# Swapping side chains on a nanobody against a HicB antitoxin

The target is a bacterial HicB family antitoxin from a type II toxin-antitoxin system, possibly just one domain of it.

Target sequence: MGDQERYDISEVSLKPSLLTVIIFPDSGRYVAKCPELDLATEMDTPHEAVEAIVQMLKEYAEDYHSREEMFARSPNRAHHKPYIDVLLECKTDWDIQELLEIKYGHLHLQPVSTGVA

Starting nanobody, numbered sequentially along the chain: QVQLVESGGGSVQAGGSLRLSCAASGQISSINLMGWFRQAPGKEREGVAALWVDTGIPYYADSVKGRFTVSLDNAKNTVYLQMNSLKPEDTALYYCAALVRTVTSSGGIKRTTYWGQGTQVTVSA

This is the structural model for those sequences.
Amino acid sequence: MGDQERYDISEVSLKPSLLTVIIFPDSGRYVAKCPELDLATEMDTPHEAVEAIVQMLKEYAEDYHSREEMFARSPNRAHHKPYIDVLLECKTDWDIQELLEIKYGHLHLQPVSTGVA
Amino acid sequence: QVQLVESGGGSVQAGGSLRLSCAASGQISSINLMGWFRQAPGKEREGVAALWVDTGIPYYADSVKGRFTVSLDNAKNTVYLQMNSLKPEDTALYYCAALVRTVTSSGGIKRTTYWGQGTQVTVSA
């Protein structure tokens, strides 16, 4: 039997919502930022930046779990726990990808075409 | 209601190439993520490559990085998997997947993954 259609009805739920990854250019490179967990990384391409932040999510969730007493008591990190619990349930990178909403950040300033038509 | 139809599978010797296609039809405007999974006999189904539709940003499993390329033709609603430098361990049934997100009446988000029927890839030594 192949995989079943997934039903994840997130009505008015206590579960955390999607994690956000904002990609924006910075000084010739690309930053990926996950504001919900206050994580950021920078790579040469958007693709590499997304790969790096997915790896950071995995590593952070494992680190949080291994030192949970420290993180759960931190005023700056205690609220991350619901997201950590969801990340730790992920078995594959696809499971993590399903949690992500990828956005290009900040204003797209369209270059003024020379106005010359 | 999304239907996915894969094609392009076949047999090839190690080092060869194949290109898989997955045509999506139905209510495709809500597709957020499209990708490829594979399942070899006796193994669990594993993710191979994916692409976020709105941004075009791809994602790859470590085992296929540098060898496989996922791409999307929005005009045809078709995702492709270009597989180069194929190895016997790439032998598997390859499935297309599409993640659809919809807003429920209560304001939550429903996530539904649709699957294709699969296309066989066989790589001989």

Every structure and outcome here is a model's prediction, and nothing has been measured in a lab.

## Round 1: W52->K

The predicted verdict on W52->K is strongly detrimental. In the starting design, our first reference, W52 in the binder's CDR2 lies against target V50, Q97, L100 and I102. With lysine there, the model cannot place the binder reliably. A thin, charged chain is probably a poor substitute for a broad ring on this mostly greasy patch.

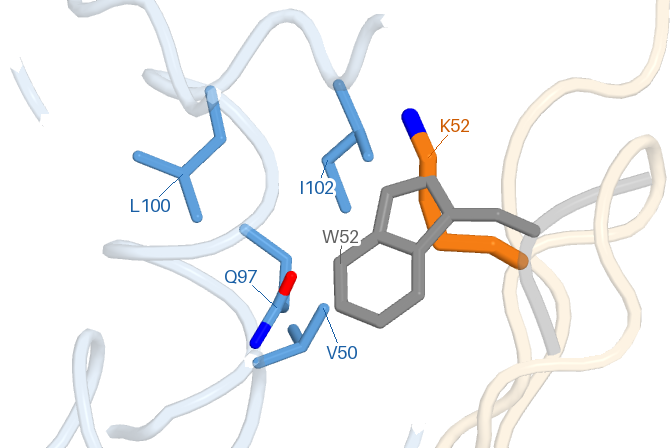
W52->K beside target V50, Q97, L100 and I102, with the old side chain in gray, the new one in orange and target residues in blue. Dashes in these pictures mark polar contacts in a single prediction; the discussion ignores those that don't recur across predictions.

## Round 2: L33->S

With L33->S, the binder is expected to hold the target far more loosely. L33 in CDR1 rests on the target's W94 and Q97, and the serine variant has no dependable docking position. Serine is short and polar, so it likely leaves a gap where leucine fitted against the target helix.

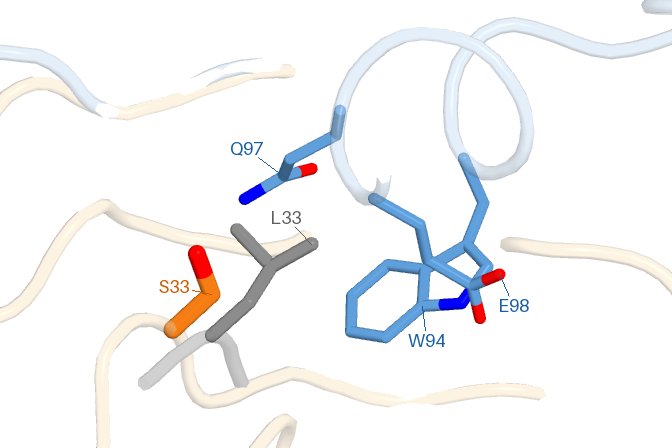
L33->S with target W94, Q97 and E98.

## Round 3: I109->L

Built from the reference, the I109->L variant is predicted to be the stronger binder. The isoleucine in CDR3 leans on target L18, while the leucine only grazes target E11. These contacts don't explain the gain. The variant becomes the reference.

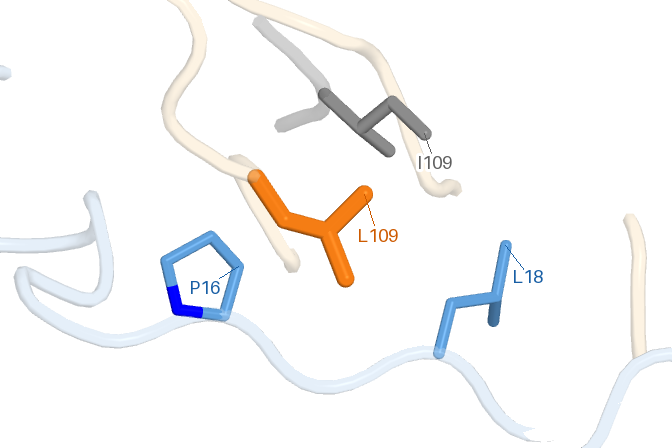
I109->L near target P16 and L18.

## Round 4: G35->W

The G35->W form grips the target much less tightly in the prediction. G35 in CDR1 just brushes target W94, and with tryptophan in its place no convincing complex emerges. The likely trouble is crowding, since the largest side chain now has to fit where there was none, right beside the target's own ring.

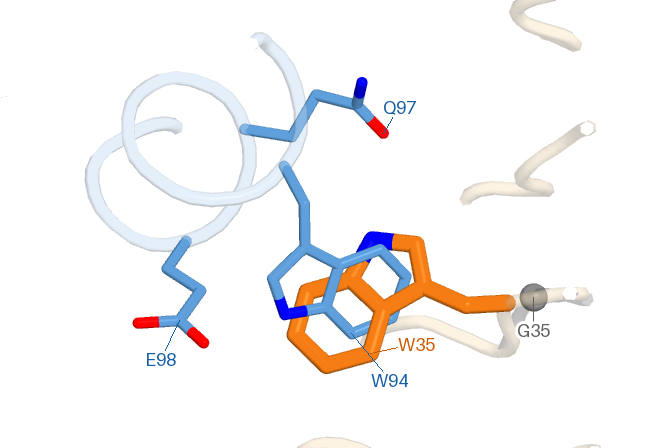
The G35->W variant laid onto the earlier pose, with target W94, Q97 and E98.

## Round 5: P58->L

Computed against the reference, P58->L comes out positive for binding. Both residues at this CDR2 position touch target H47, but the leucine adds a backbone hydrogen bond to it. Nearby, binder T55 gains a backbone hydrogen bond to target Y104, and binder I57 picks up target I23 and I102.

Proline restricts the backbone and has no amide hydrogen to donate, so removing it may let this stretch settle against the target. The new reference carries I109->L + P58->L.

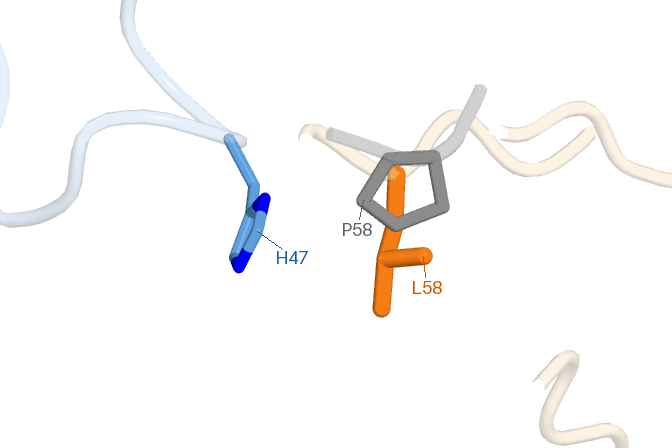
P58->L beside target H47.

## Round 6: L99->Y

Swapped into the reference, L99->Y severely impairs predicted binding. The binder's L99, in CDR3, sits against target E98, and the tyrosine version finds no reliable pose. A longer, rigid ring may simply not fit where leucine does. Leucine stays.

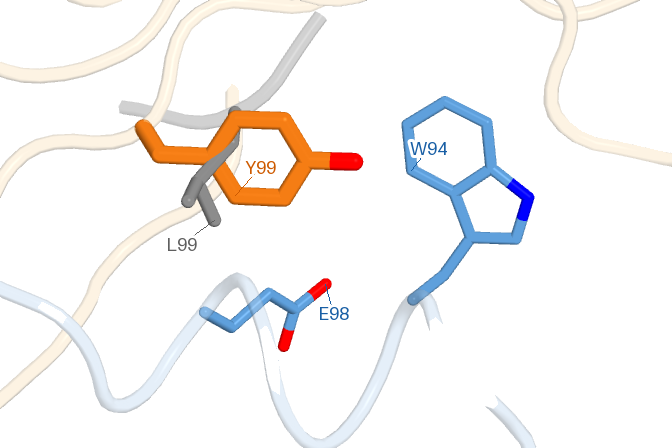
L99->Y with target W94 and E98.

## Round 7: A50->R

For A50->R, the computed verdict is beneficial. The binder's A50, in CDR2, touches only target W94. Arginine keeps that contact, hydrogen bonds to the W94 backbone and to target Q97, and lies along target E98, forming a salt bridge with it.

The pose shifts too. Binder W52 gains a hydrogen bond to the backbone of target L100, and binder Y59 reaches W94. In exchange, binder L33 and A97 come off W94, and binder T113 loses its hydrogen bond to E98. Arginine seems to suit the site because its long stem can pack while its positive tip reaches polar partners. The reference is now I109->L + P58->L + A50->R.

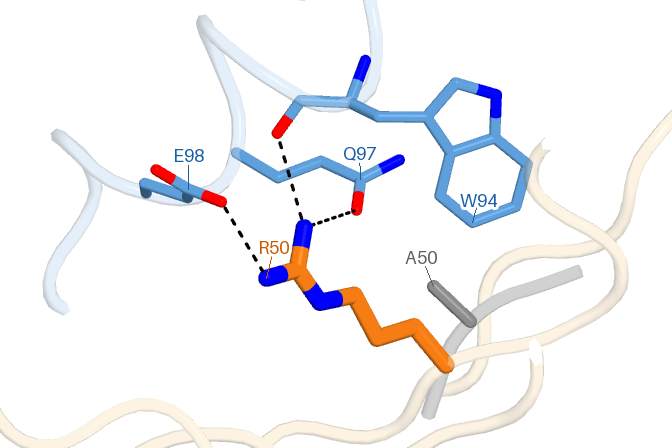
A50->R with target W94, Q97 and E98.

## Round 8: R50->N

Once R50->N is made, the modelled binder holds the target more loosely. Asparagine still touches target W94 and hydrogen bonds to Q97, but it gives up the bond to the W94 backbone and all contact with E98.

The binder moves, bringing its L33 and A97 back onto W94 and its I57 onto target H47. Meanwhile binder W52 lets go of target L100, and I57 leaves target I102. Polarity alone appears insufficient without arginine's reach and charge, so R50 stays.

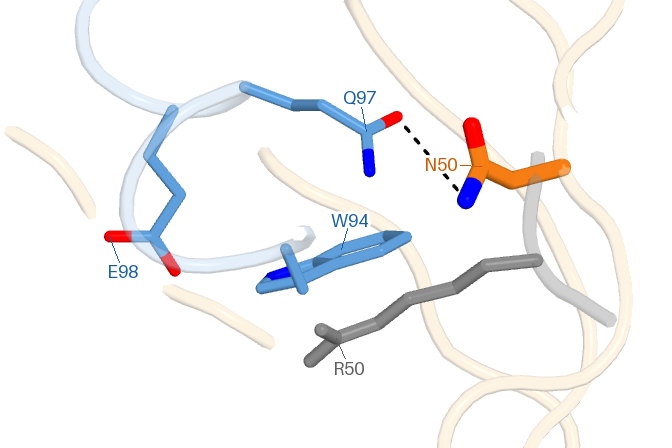
R50->N with target W94, Q97 and E98.

## Round 9: R50->E

Next to the reference, the R50->E variant is predicted to be by far the weaker binder. Arginine's links to target W94, Q97 and E98 give way to a complex the model cannot settle on. Glutamate would bring a negative charge up to E98, which plausibly repels it. Among the residues tried here, the positive one does best and the negative one worst.

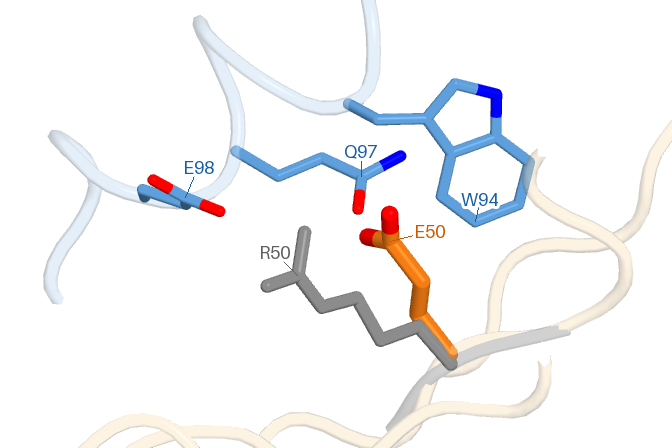
The R50->E variant laid onto the earlier pose, with target W94, Q97 and E98.

## Round 10: G56->L

The G56->L form is expected to grip the target about as tightly as the reference. Glycine and leucine alike only skim target H47 from this CDR2 position. The added side chain apparently finds little to press against, and the swap is not kept.

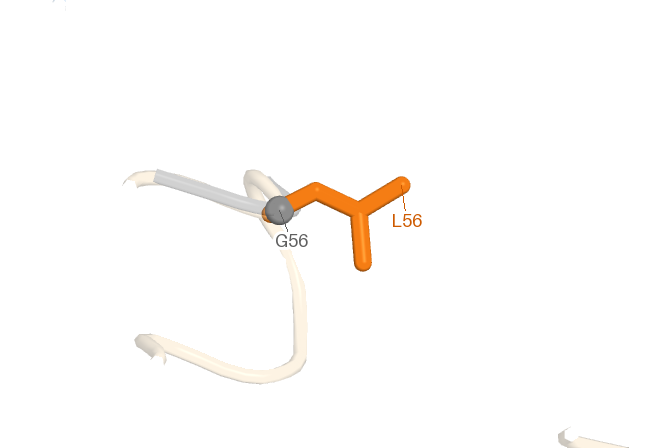
G56->L with the old binder laid onto the new pose and no target residue close enough to draw.

## Round 11: L33->F

Computed against the reference, L33->F is negative for binding. Binder L33 now touches only target Q97, and phenylalanine extends that to E98. Elsewhere, binder W115 gains a backbone hydrogen bond to target R6, while binder Y59 stops packing against target D93.

The new contacts do not add up to a better interface, perhaps because the ring disturbs the fit around it. With serine also faring badly, this position seems to prefer a medium-sized hydrophobic residue. L33 stays.

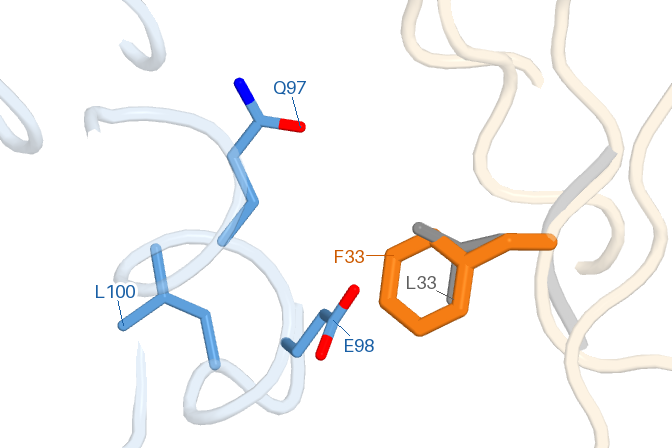
L33->F with the old binder laid onto the new pose, near target Q97, E98 and L100.

## Round 12: I57->T

Introduced into the reference, I57->T sharply weakens predicted binding. I57 in CDR2 nestles among target I23, P46, V50, I102 and Y104, and the threonine variant yields no trustworthy pose. Threonine branches as isoleucine does, but it is shorter and carries a hydroxyl. It probably underfills this hydrophobic pocket and puts a polar group in oily surroundings.

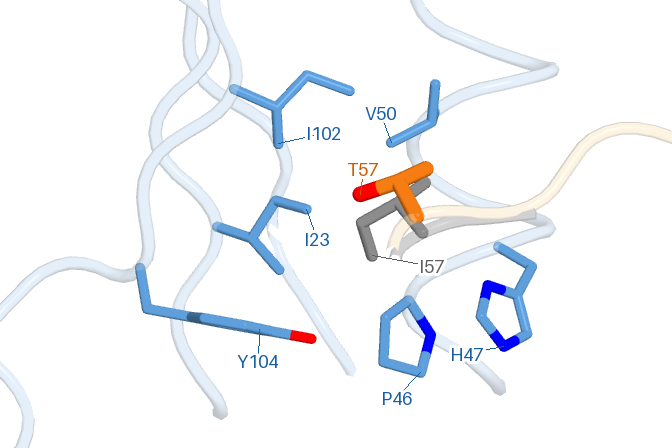
The I57->T variant laid onto the earlier pose, with target I23, P46, H47, V50, I102 and Y104.

## Round 13: G107->H

The modelled verdict on G107->H is inconsequential. G107 in CDR3 lightly brushes target K15 and P16, and histidine makes no lasting contact with the target. So faint a touch presumably costs little to lose. The reference is unchanged.

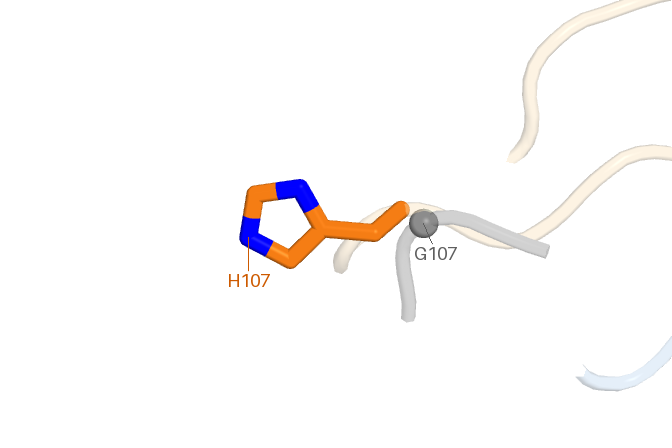
G107->H with the old binder laid onto the new pose and no target residue within drawing range.

## Round 14: T55->Y

With T55->Y in place, the binder is predicted to bind far more loosely. T55 in CDR2 tucks against I102 and Y104 on a target strand, with a backbone hydrogen bond to Y104. The tyrosine variant does not dock convincingly. That bond needs a close approach, which a bulky ring may prevent.

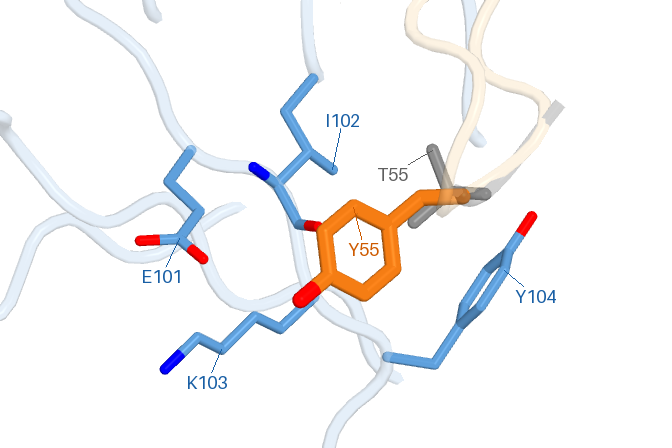
The T55->Y variant laid onto the earlier pose, with target E101, I102, K103 and Y104.

## Round 15: Y59->R

Built from the reference, the Y59->R variant is much the weaker binder in the model. Y59 in CDR2 spreads across target E51, V54, D93, W94 and Q97, and hydrogen bonds to D93. Arginine forms a salt bridge with D93 and still touches E51 and W94, but it loses V54 and Q97.

The effects spread to binder R50, which now rests on Q97 but loses its hydrogen bonds to Q97 and the W94 backbone, along with its packing on E98. Binder D62 also ends up near the like-charged target E51. The new salt bridge seems a poor trade for a ring that covers the surface and may help position its neighbors. Y59 stays.

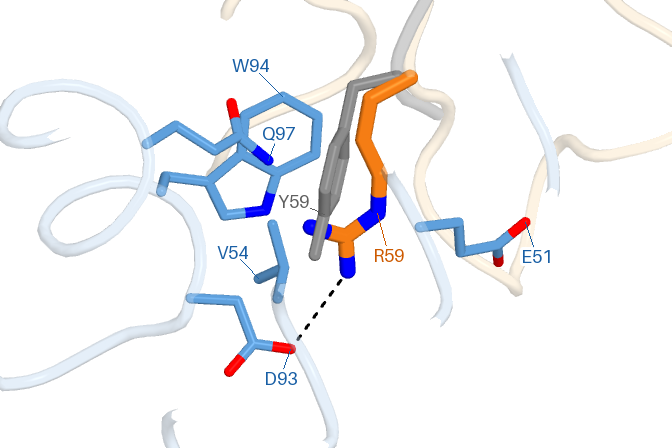
Y59->R with the old binder laid onto the new pose, near target E51, V54, D93, W94 and Q97.

## Round 16: G107->T

The G107->T form has about the same predicted grip as the reference. The pose shifts, and glycine's glancing touch on target K15 and P16 gives way to no stable contact. As with histidine, the result suggests that this position contributes little. The swap is not kept.

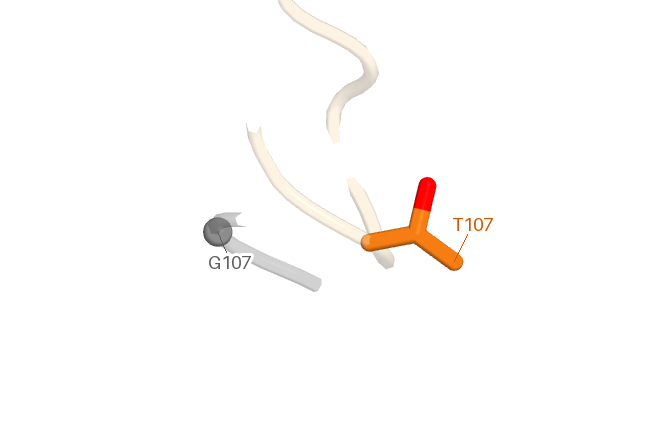
G107->T with the old binder laid onto the new pose and no target residue near enough to show.

## What this target wants from a binder

The best design is the one from round 7, with I109->L + P58->L + A50->R. It has a confidently modelled interface and is predicted to bind far better than the starting nanobody.

Final sequence: QVQLVESGGGSVQAGGSLRLSCAASGQISSINLMGWFRQAPGKEREGVARLWVDTGILYYADSVKGRFTVSLDNAKNTVYLQMNSLKPEDTALYYCAALVRTVTSSGGLKRTTYWGQGTQVTVSA

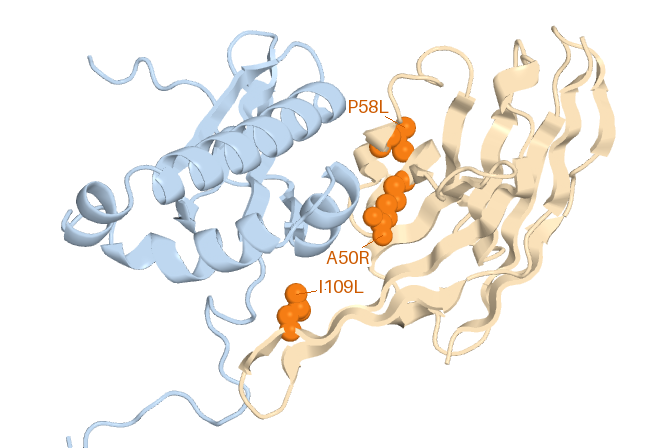
The final complex, with the target in pale blue, the binder in pale orange and the side chains at binder positions 50, 58 and 109 as orange spheres.

The predictions favor an interface carried mainly by CDR2. Against the hydrophobic surface around target V50, L100, I102 and Y104, they favor a broad aromatic at binder position 52, isoleucine at 57 and a compact residue at 55. At 58, leucine beats proline and makes a backbone bond to target H47.

The target helix bearing D93, W94, Q97 and E98 appears to want both packing and polar partners. That means a long, positive side chain at binder position 50, tyrosine at 59, leucines at 33 and 99, and glycine left at 35.

Leucine is also favored at binder position 109, where it rests on target S17 and L18 in the final model. Other binder contacts went untested: F37 on target W94, R101 bonding to the target backbone at E98 and L100, and salt bridges from K65 to target E51 and R111 to target E98. The swaps tried at 56 and 107 make little difference.

The predictions argue against large rings at binder positions 33, 35, 55 and 99, and against polar replacements for L33, W52 or I57. They also disfavor a negative charge at 50, or giving up the ring at 59 for a salt bridge.